Q: An arginine sits on a target loop, with a phenylalanine on one side and two threonines and another phenylalanine on the other. It belongs to a DUF4926 domain-containing protein from an Acidobacteriota bacterium, and the binder is an 88-residue minibinder.

The target sequence is: MQRYKVDENVVILAQFAHLYPSHTGVVIRFKPDPFRTTFNEYTIRFPDGSTADLFEFQLIDNISNDVK

The starting binder is: MAKMSAKQKRKYRRQLRRLYKRMAKILNRLAYHGDGGDEFLYGLTDEQVSKIMISLSDHVKENPEALPKFLAEDALKDFVISTIKSLQ

The two are predicted to dock like this:
């Protein structure tokens, strides 16, 4: 099951956010895991134009939240 | 916390990605090859698996020397099993 859609804005969990150029980004590609949705991967484009692949467990929807 | 250079961050992300790929392989293998007789290993929800991944990530952050050890397969499996038991 795909939790985040292409073109959706997502937020990186605070514990991981410092490793990336931005706290938020846009999903540009979905890379499904064949066994568990936890390990679905998404290619995220950041405001500076760079990209990185993140796992679904590293992401939350665009709700602002201070949960660790 | 965010004192790393961009180069150091890219290197750390590559190592974390390797670790997370190994975790996926272990947890998916346990789902197919475990024979504990109950849903202990097969009954993990996506939420529980996410908690395991968060726990692992926090452990590696607090104990940087663990990362190279966990990239070796045996130490990581022991950590996973112990963490799963603590969630049950």

How do they meet?

A: The binder's first and third helices cover that loop, target Phe35 to Phe39, and a hydrophobic surface including target Phe16, Leu19, Phe55 and Phe57. Nothing here is measured in a lab: the structures and the effects of mutations are all computer predictions.

Q: Each candidate mutates the best binder so far and is compared with it. What does M1R+Y12W+V49M do to the starting design?

A: It ranks worse. Binder position 1 has no lasting contact either way, Trp12 lies on target Leu19 as tyrosine does, and Met49 keeps valine's contacts with target Arg36, Thr38 and Phe39. Target Phe16 trades binder Ser57 for binder Leu16 and Tyr20. These small shifts don't explain the drop.

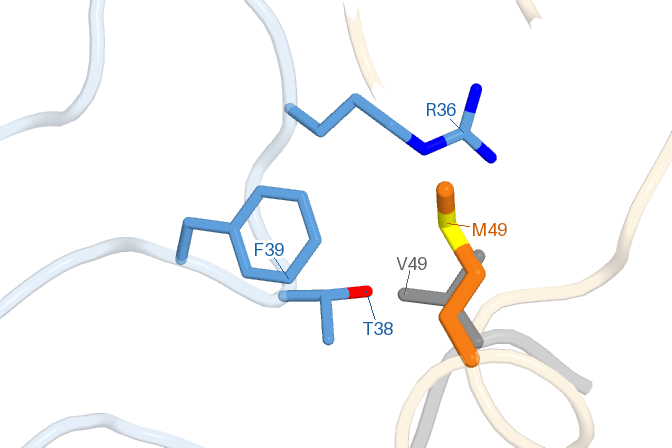
V49M beside target Arg36, Thr38 and Phe39, with the old side chain gray, the new one orange and target residues blue. Dashes in these pictures mark polar contacts in a single prediction; only those that persist from model to model count as bonds in the text.

Q: What about A24L+L27F+M53R?

A: That ranks far worse, and the binder can no longer be placed reliably. All three original side chains rest against target Phe39, with Met53 also reaching target Phe57. Extra bulk and a charge may be too much for this hydrophobic patch.

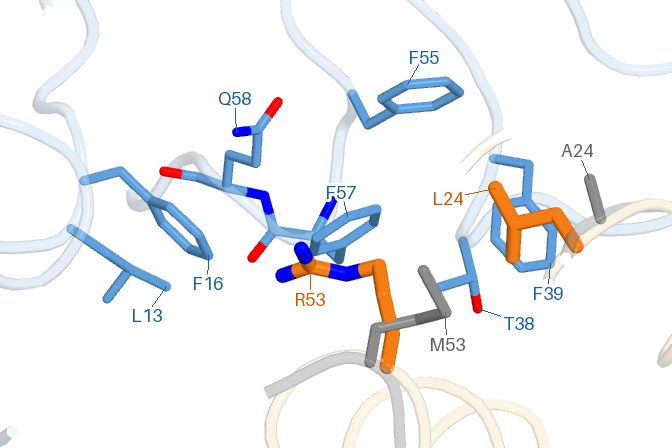
M53R and A24L, overlaid on the earlier pose, near target Phe39, Phe55 and Phe57.

Q: And R13I+D46E+K61L?

A: This candidate ranks better and becomes the best design so far. At the start of the third helix, binder Asp46 hydrogen-bonds to target Thr37 and Thr38. Glutamate, one carbon longer, bonds to their side chains and backbones and adds a salt bridge to target Arg36. Ile13 gives up arginine's hydrogen bond but stays against target Leu19 and Tyr20, while Leu61 settles on target Gln15 and Phe16, where lysine only grazes target His18. Any of the three could contribute.

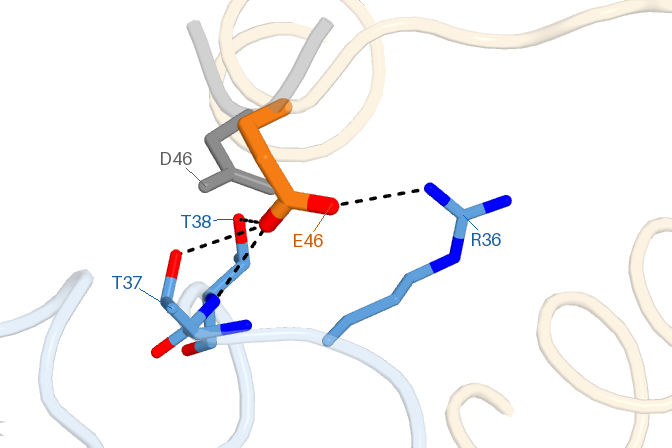
D46E with target Arg36, Thr37 and Thr38.

Q: How does Y12M+N28R+D58N+D74E compare with that?

A: It ranks better, so all four mutations carry forward. Met12 keeps tyrosine's contact with target Leu19, and binder Met4 joins it. Arg28 stays on target Phe35 but loses asparagine's hydrogen bonds to target Asp33 and Arg36. Asn58 bonds to target Gln15 as aspartate does, and position 74 remains away from the interface. The contacts offer no clear cause for the gain.

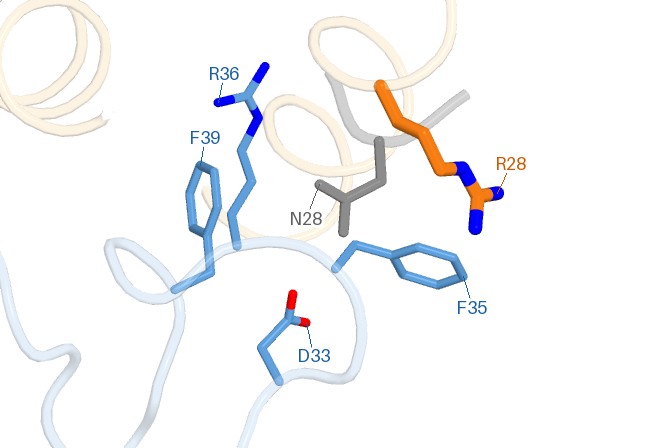
N28R among target Asp33, Phe35, Arg36 and Phe39.

Q: What happens with L61A alone?

A: The ranking is about the same, and Leu61 stays. Alanine loses leucine's contacts with target Gln15 and Phe16, which suggests that they add little.

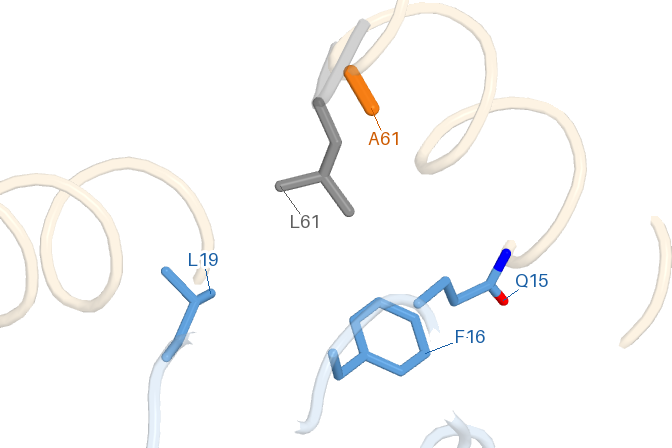
L61A near target Gln15, Phe16 and Leu19.

Q: And with I13T+E46G+V49N+L61P?

A: The result ranks far worse, and the binder shifts. Gly46 has no side chain to keep glutamate's salt bridge and hydrogen bonds. Polar Asn49 retains only target Phe39 of valine's partners, and Thr13 loses target Tyr20. Pro61 leaves the target and may also distort the third helix.

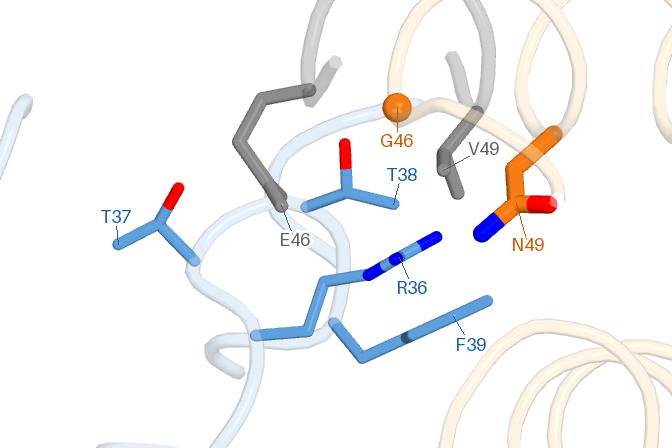
E46G and V49N beside target Arg36, Thr37, Thr38 and Phe39.

Q: Where does M4K+A24G+A31N+E46L land?

A: It ranks worse. Lys4 loses methionine's contact with target Leu19, and Gly24 only brushes target Phe39, which alanine rests on. Leu46 cannot make glutamate's polar bonds to the loop. Asn31 gains a hydrogen bond to target Arg36, which alanine just grazes, but apparently that doesn't compensate.

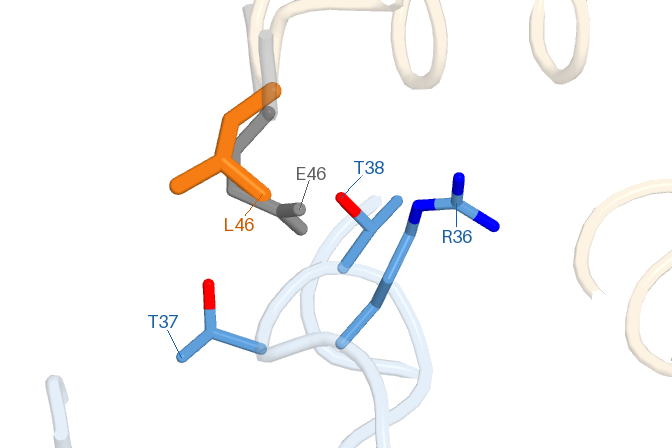
E46L next to target Arg36, Thr37 and Thr38.

Q: What of R17Y+L27F+A31E+L44Y?

A: Far worse in rank, with a shifted pose. On the first helix, binder Arg17 pairs with target Glu41 and bonds to the backbone of target Asp53. Tyrosine instead meets target Asp33, Phe39 and Phe55. Phe27 loses leucine's contact with target Phe39, Glu31 finds no partner, and position 44 keeps its backbone bond to target Arg36. Losing the charge pair may help displace the helix.

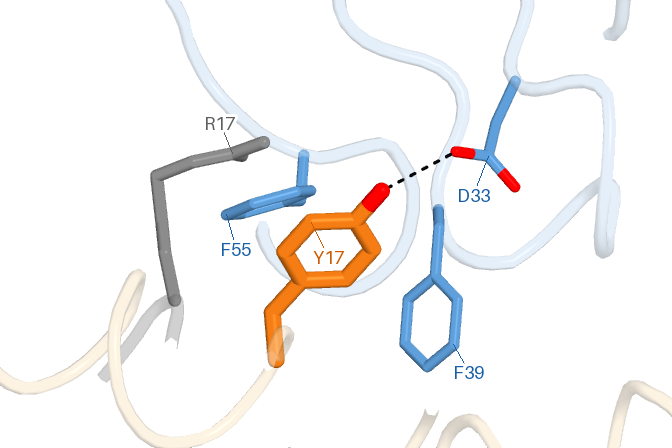
R17Y with target Asp33, Phe39 and Phe55, the old binder overlaid on the new pose.

Q: How does Y20W+S50D+S57I fare?

A: It ranks far worse, with no dependable placement for the binder. Before mutation, binder Tyr20 lies on target Phe55 and Phe57, Ser57 on target Phe16, and Ser50 just reaches target Thr38 and Phe57. Larger side chains and a new charge may crowd this aromatic surface.

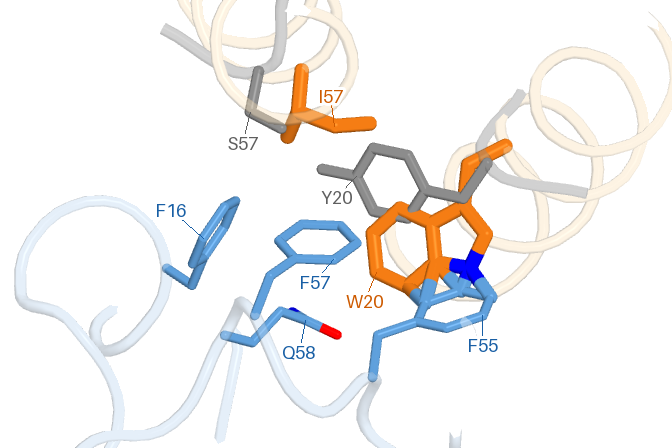
Y20W and S57I near target Phe16, Phe55, Phe57 and Gln58.

Q: And K9Y+R17H+N58L?

A: That one ranks worse. His17 hydrogen-bonds to target Glu41 and touches target Phe55, but being mostly neutral, it lacks arginine's salt bridge. Tyr9 stays on target Leu19 while losing lysine's bond to the backbone of target His18. Leu58 touches target Gln15 without asparagine's hydrogen bond. Giving up these polar links plausibly costs more than the new packing returns.

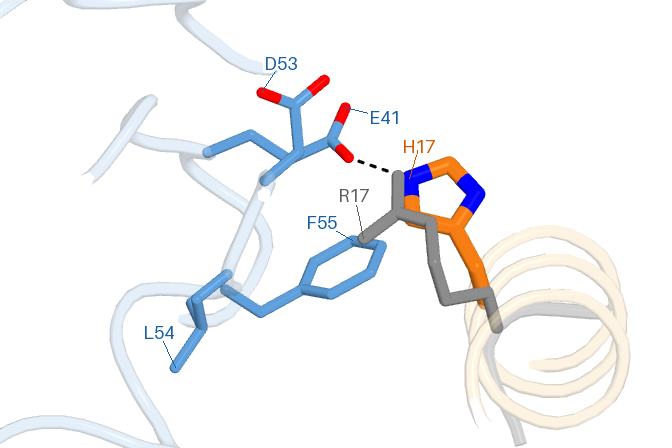
R17H beside target Glu41, Asp53, Leu54 and Phe55.

Q: What does V49W+S50Y+L61V do?

A: It ranks worse too. Trp49 touches the same target loop residues as valine, Tyr50 lies against target Phe57 where serine hardly reaches, and Val61 loses leucine's contacts. Since alanine is tolerated at 61, the neighbouring large rings are the likelier burden.

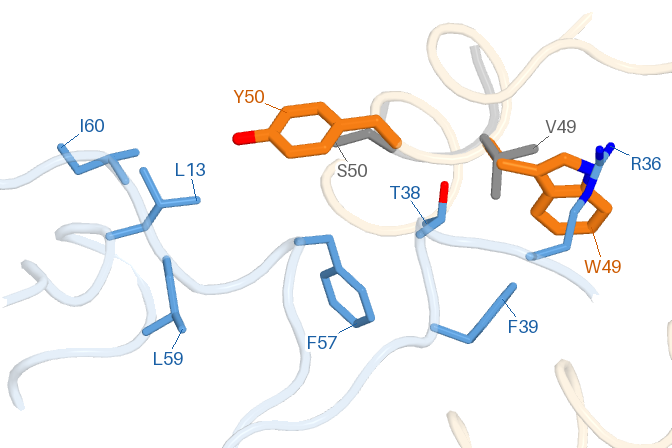
V49W and S50Y with nearby target residues including Arg36, Thr38, Phe39 and Phe57.

Q: How about R28L+A31E+E46D?

A: The rank holds about level, so none is kept. Leu28 rests on target Phe35 as arginine does. Asp46 bonds less extensively to the threonines than glutamate, but here it forms a salt bridge with target Arg36, as does the new Glu31. Either acid may serve at 46, though Glu31 could be masking a loss.

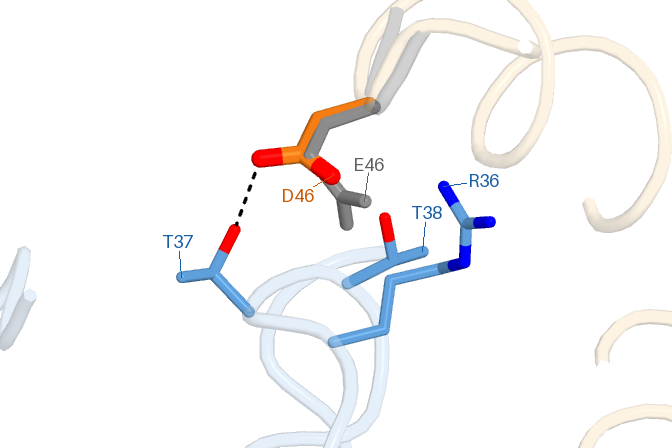
E46D with target Arg36, Thr37 and Thr38.

Q: What is the effect of I13F+Y20F+R28M?

A: This candidate ranks far worse. Phe13 keeps target Tyr20 but loses isoleucine's contact with target Leu19, and binder Met4 and Met12 lose that leucine too. Binder Phe20 keeps tyrosine's partners and adds target Phe16, while Met28 stays on target Phe35. Poorer coverage of target Leu19 may matter, but the contacts hardly explain so large a fall.

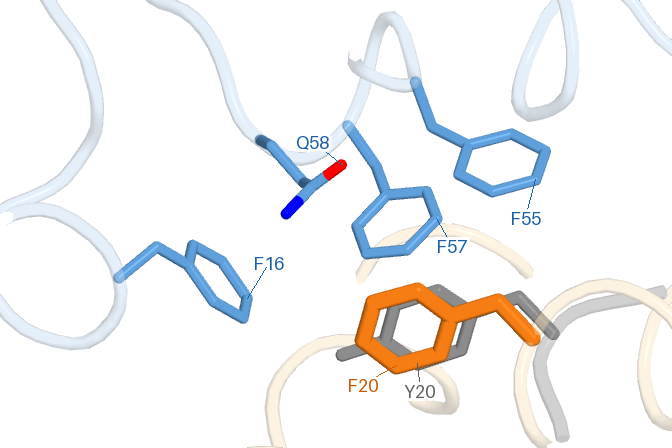
Y20F among target Phe16, Phe55, Phe57 and Gln58.

Q: And Y20I+A24M+V49M+N58E?

A: It comes out ranking worse. Ile20 and Met49 keep their predecessors' partners, and Met24 reaches beyond target Phe39 to target Phe55. Glu58 loses the hydrogen bond to target Gln15, and binder Leu27 comes off target Phe39. The reshaped hydrophobic face may fit less snugly.

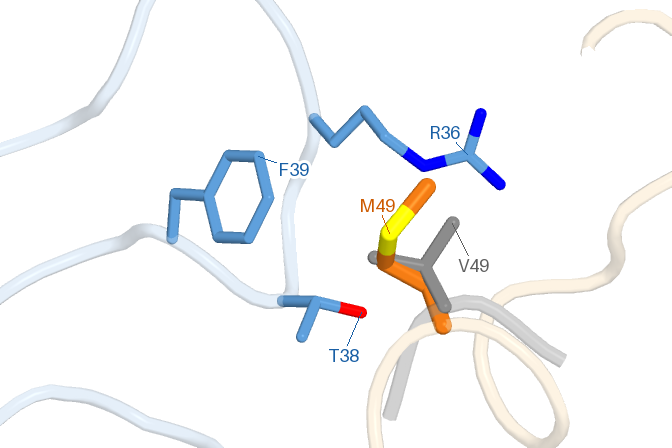
V49M against target Arg36, Thr38 and Phe39.

Q: What does E46L do by itself?

A: It ranks worse, and here the mutation is isolated. Leucine only skims target Thr37 and Thr38, losing glutamate's hydrogen bonds to them and its salt bridge to target Arg36. This part of the loop appears to need a polar, preferably acidic, partner.

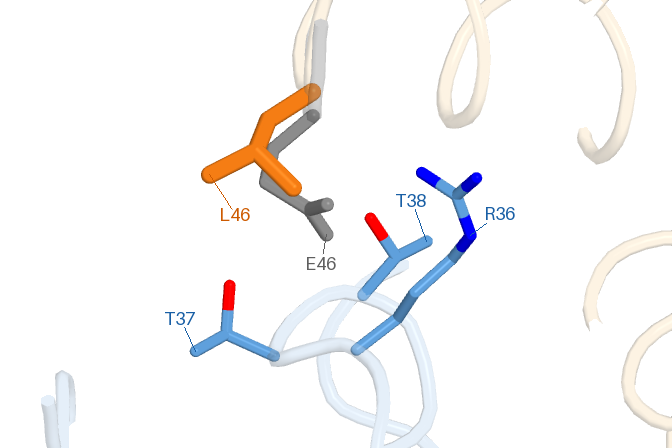
E46L alongside target Arg36, Thr37 and Thr38.

Q: And Y42R?

A: It ranks better and is now the best design so far. Neither tyrosine nor arginine at this spot in the binder's second helix keeps contact with the target, so the contacts don't explain the gain.

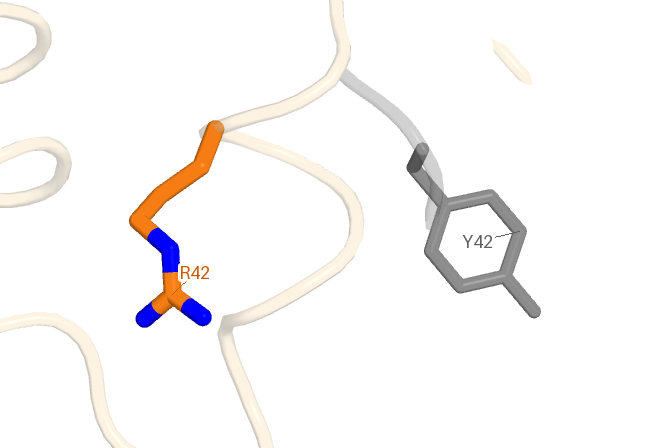
Y42R, with the old binder overlaid on the new pose and no target residue close enough to draw.

Q: What about S50A?

A: The ranking barely moves, and serine stays. Both side chains just graze target Thr38 and Phe57, so the hydroxyl seems dispensable.

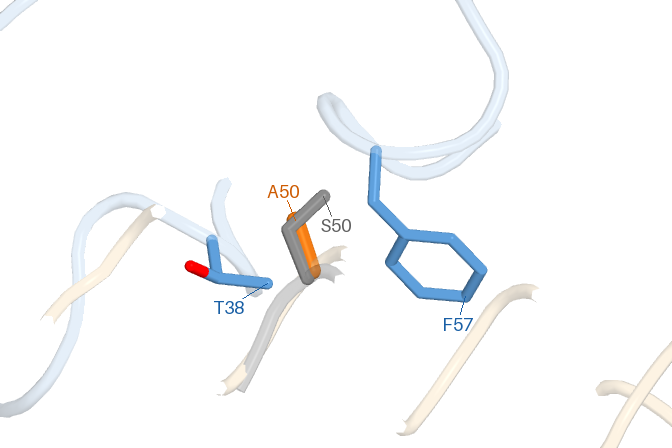
S50A near target Thr38 and Phe57.

Q: Which design is best overall?

A: The one carrying Y12M+R13I+N28R+Y42R+D46E+D58N+K61L+D74E. It ranks far better than the start and has a confidently predicted interface, though whether it really binds is unknown.

Its sequence is: MAKMSAKQKRKMIRQLRRLYKRMAKILRRLAYHGDGGDEFLRGLTEEQVSKIMISLSNHVLENPEALPKFLAEEALKDFVISTIKSLQ

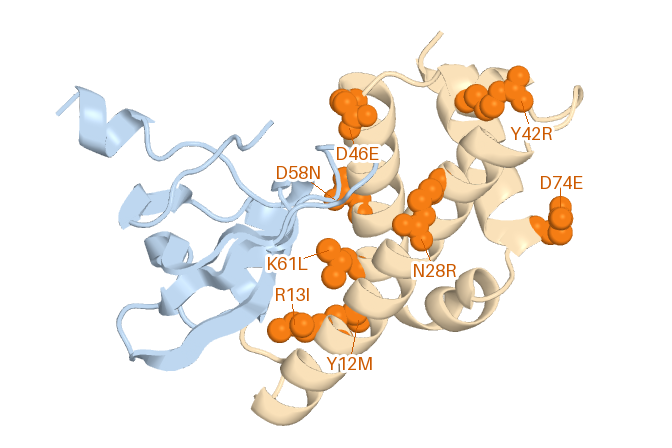
The whole final complex, with the target pale blue, the binder pale orange and side chains that differ from the start as orange spheres.

Q: What does this target want from a binder?

A: The predictions favor an acid at binder position 46, facing target Arg36, Thr37 and Thr38. That is the best-isolated preference. The rest comes mostly from combined mutations and is less certain.

They favor a closely fitted hydrophobic face: binder Ala24, Leu27, Val49 and Met53 around target Phe39, Tyr20 on target Phe55 and Phe57, and Met4, Met12 and Ile13 over target Leu19. Small Ser57 and Ile54 cover target Phe16. Around that face, they favor binder Arg17 paired with target Glu41, Lys9 bonded to the backbone of target His18, and Asn58 bonded to target Gln15. Binder positions 50 and 61 tolerate alanine, and arginine is preferred to tyrosine at 42 for no evident reason.

The changes to avoid are losing the acid at 46 or the arginine at 17, and putting bulk or charge into the close packing against the target's phenylalanines.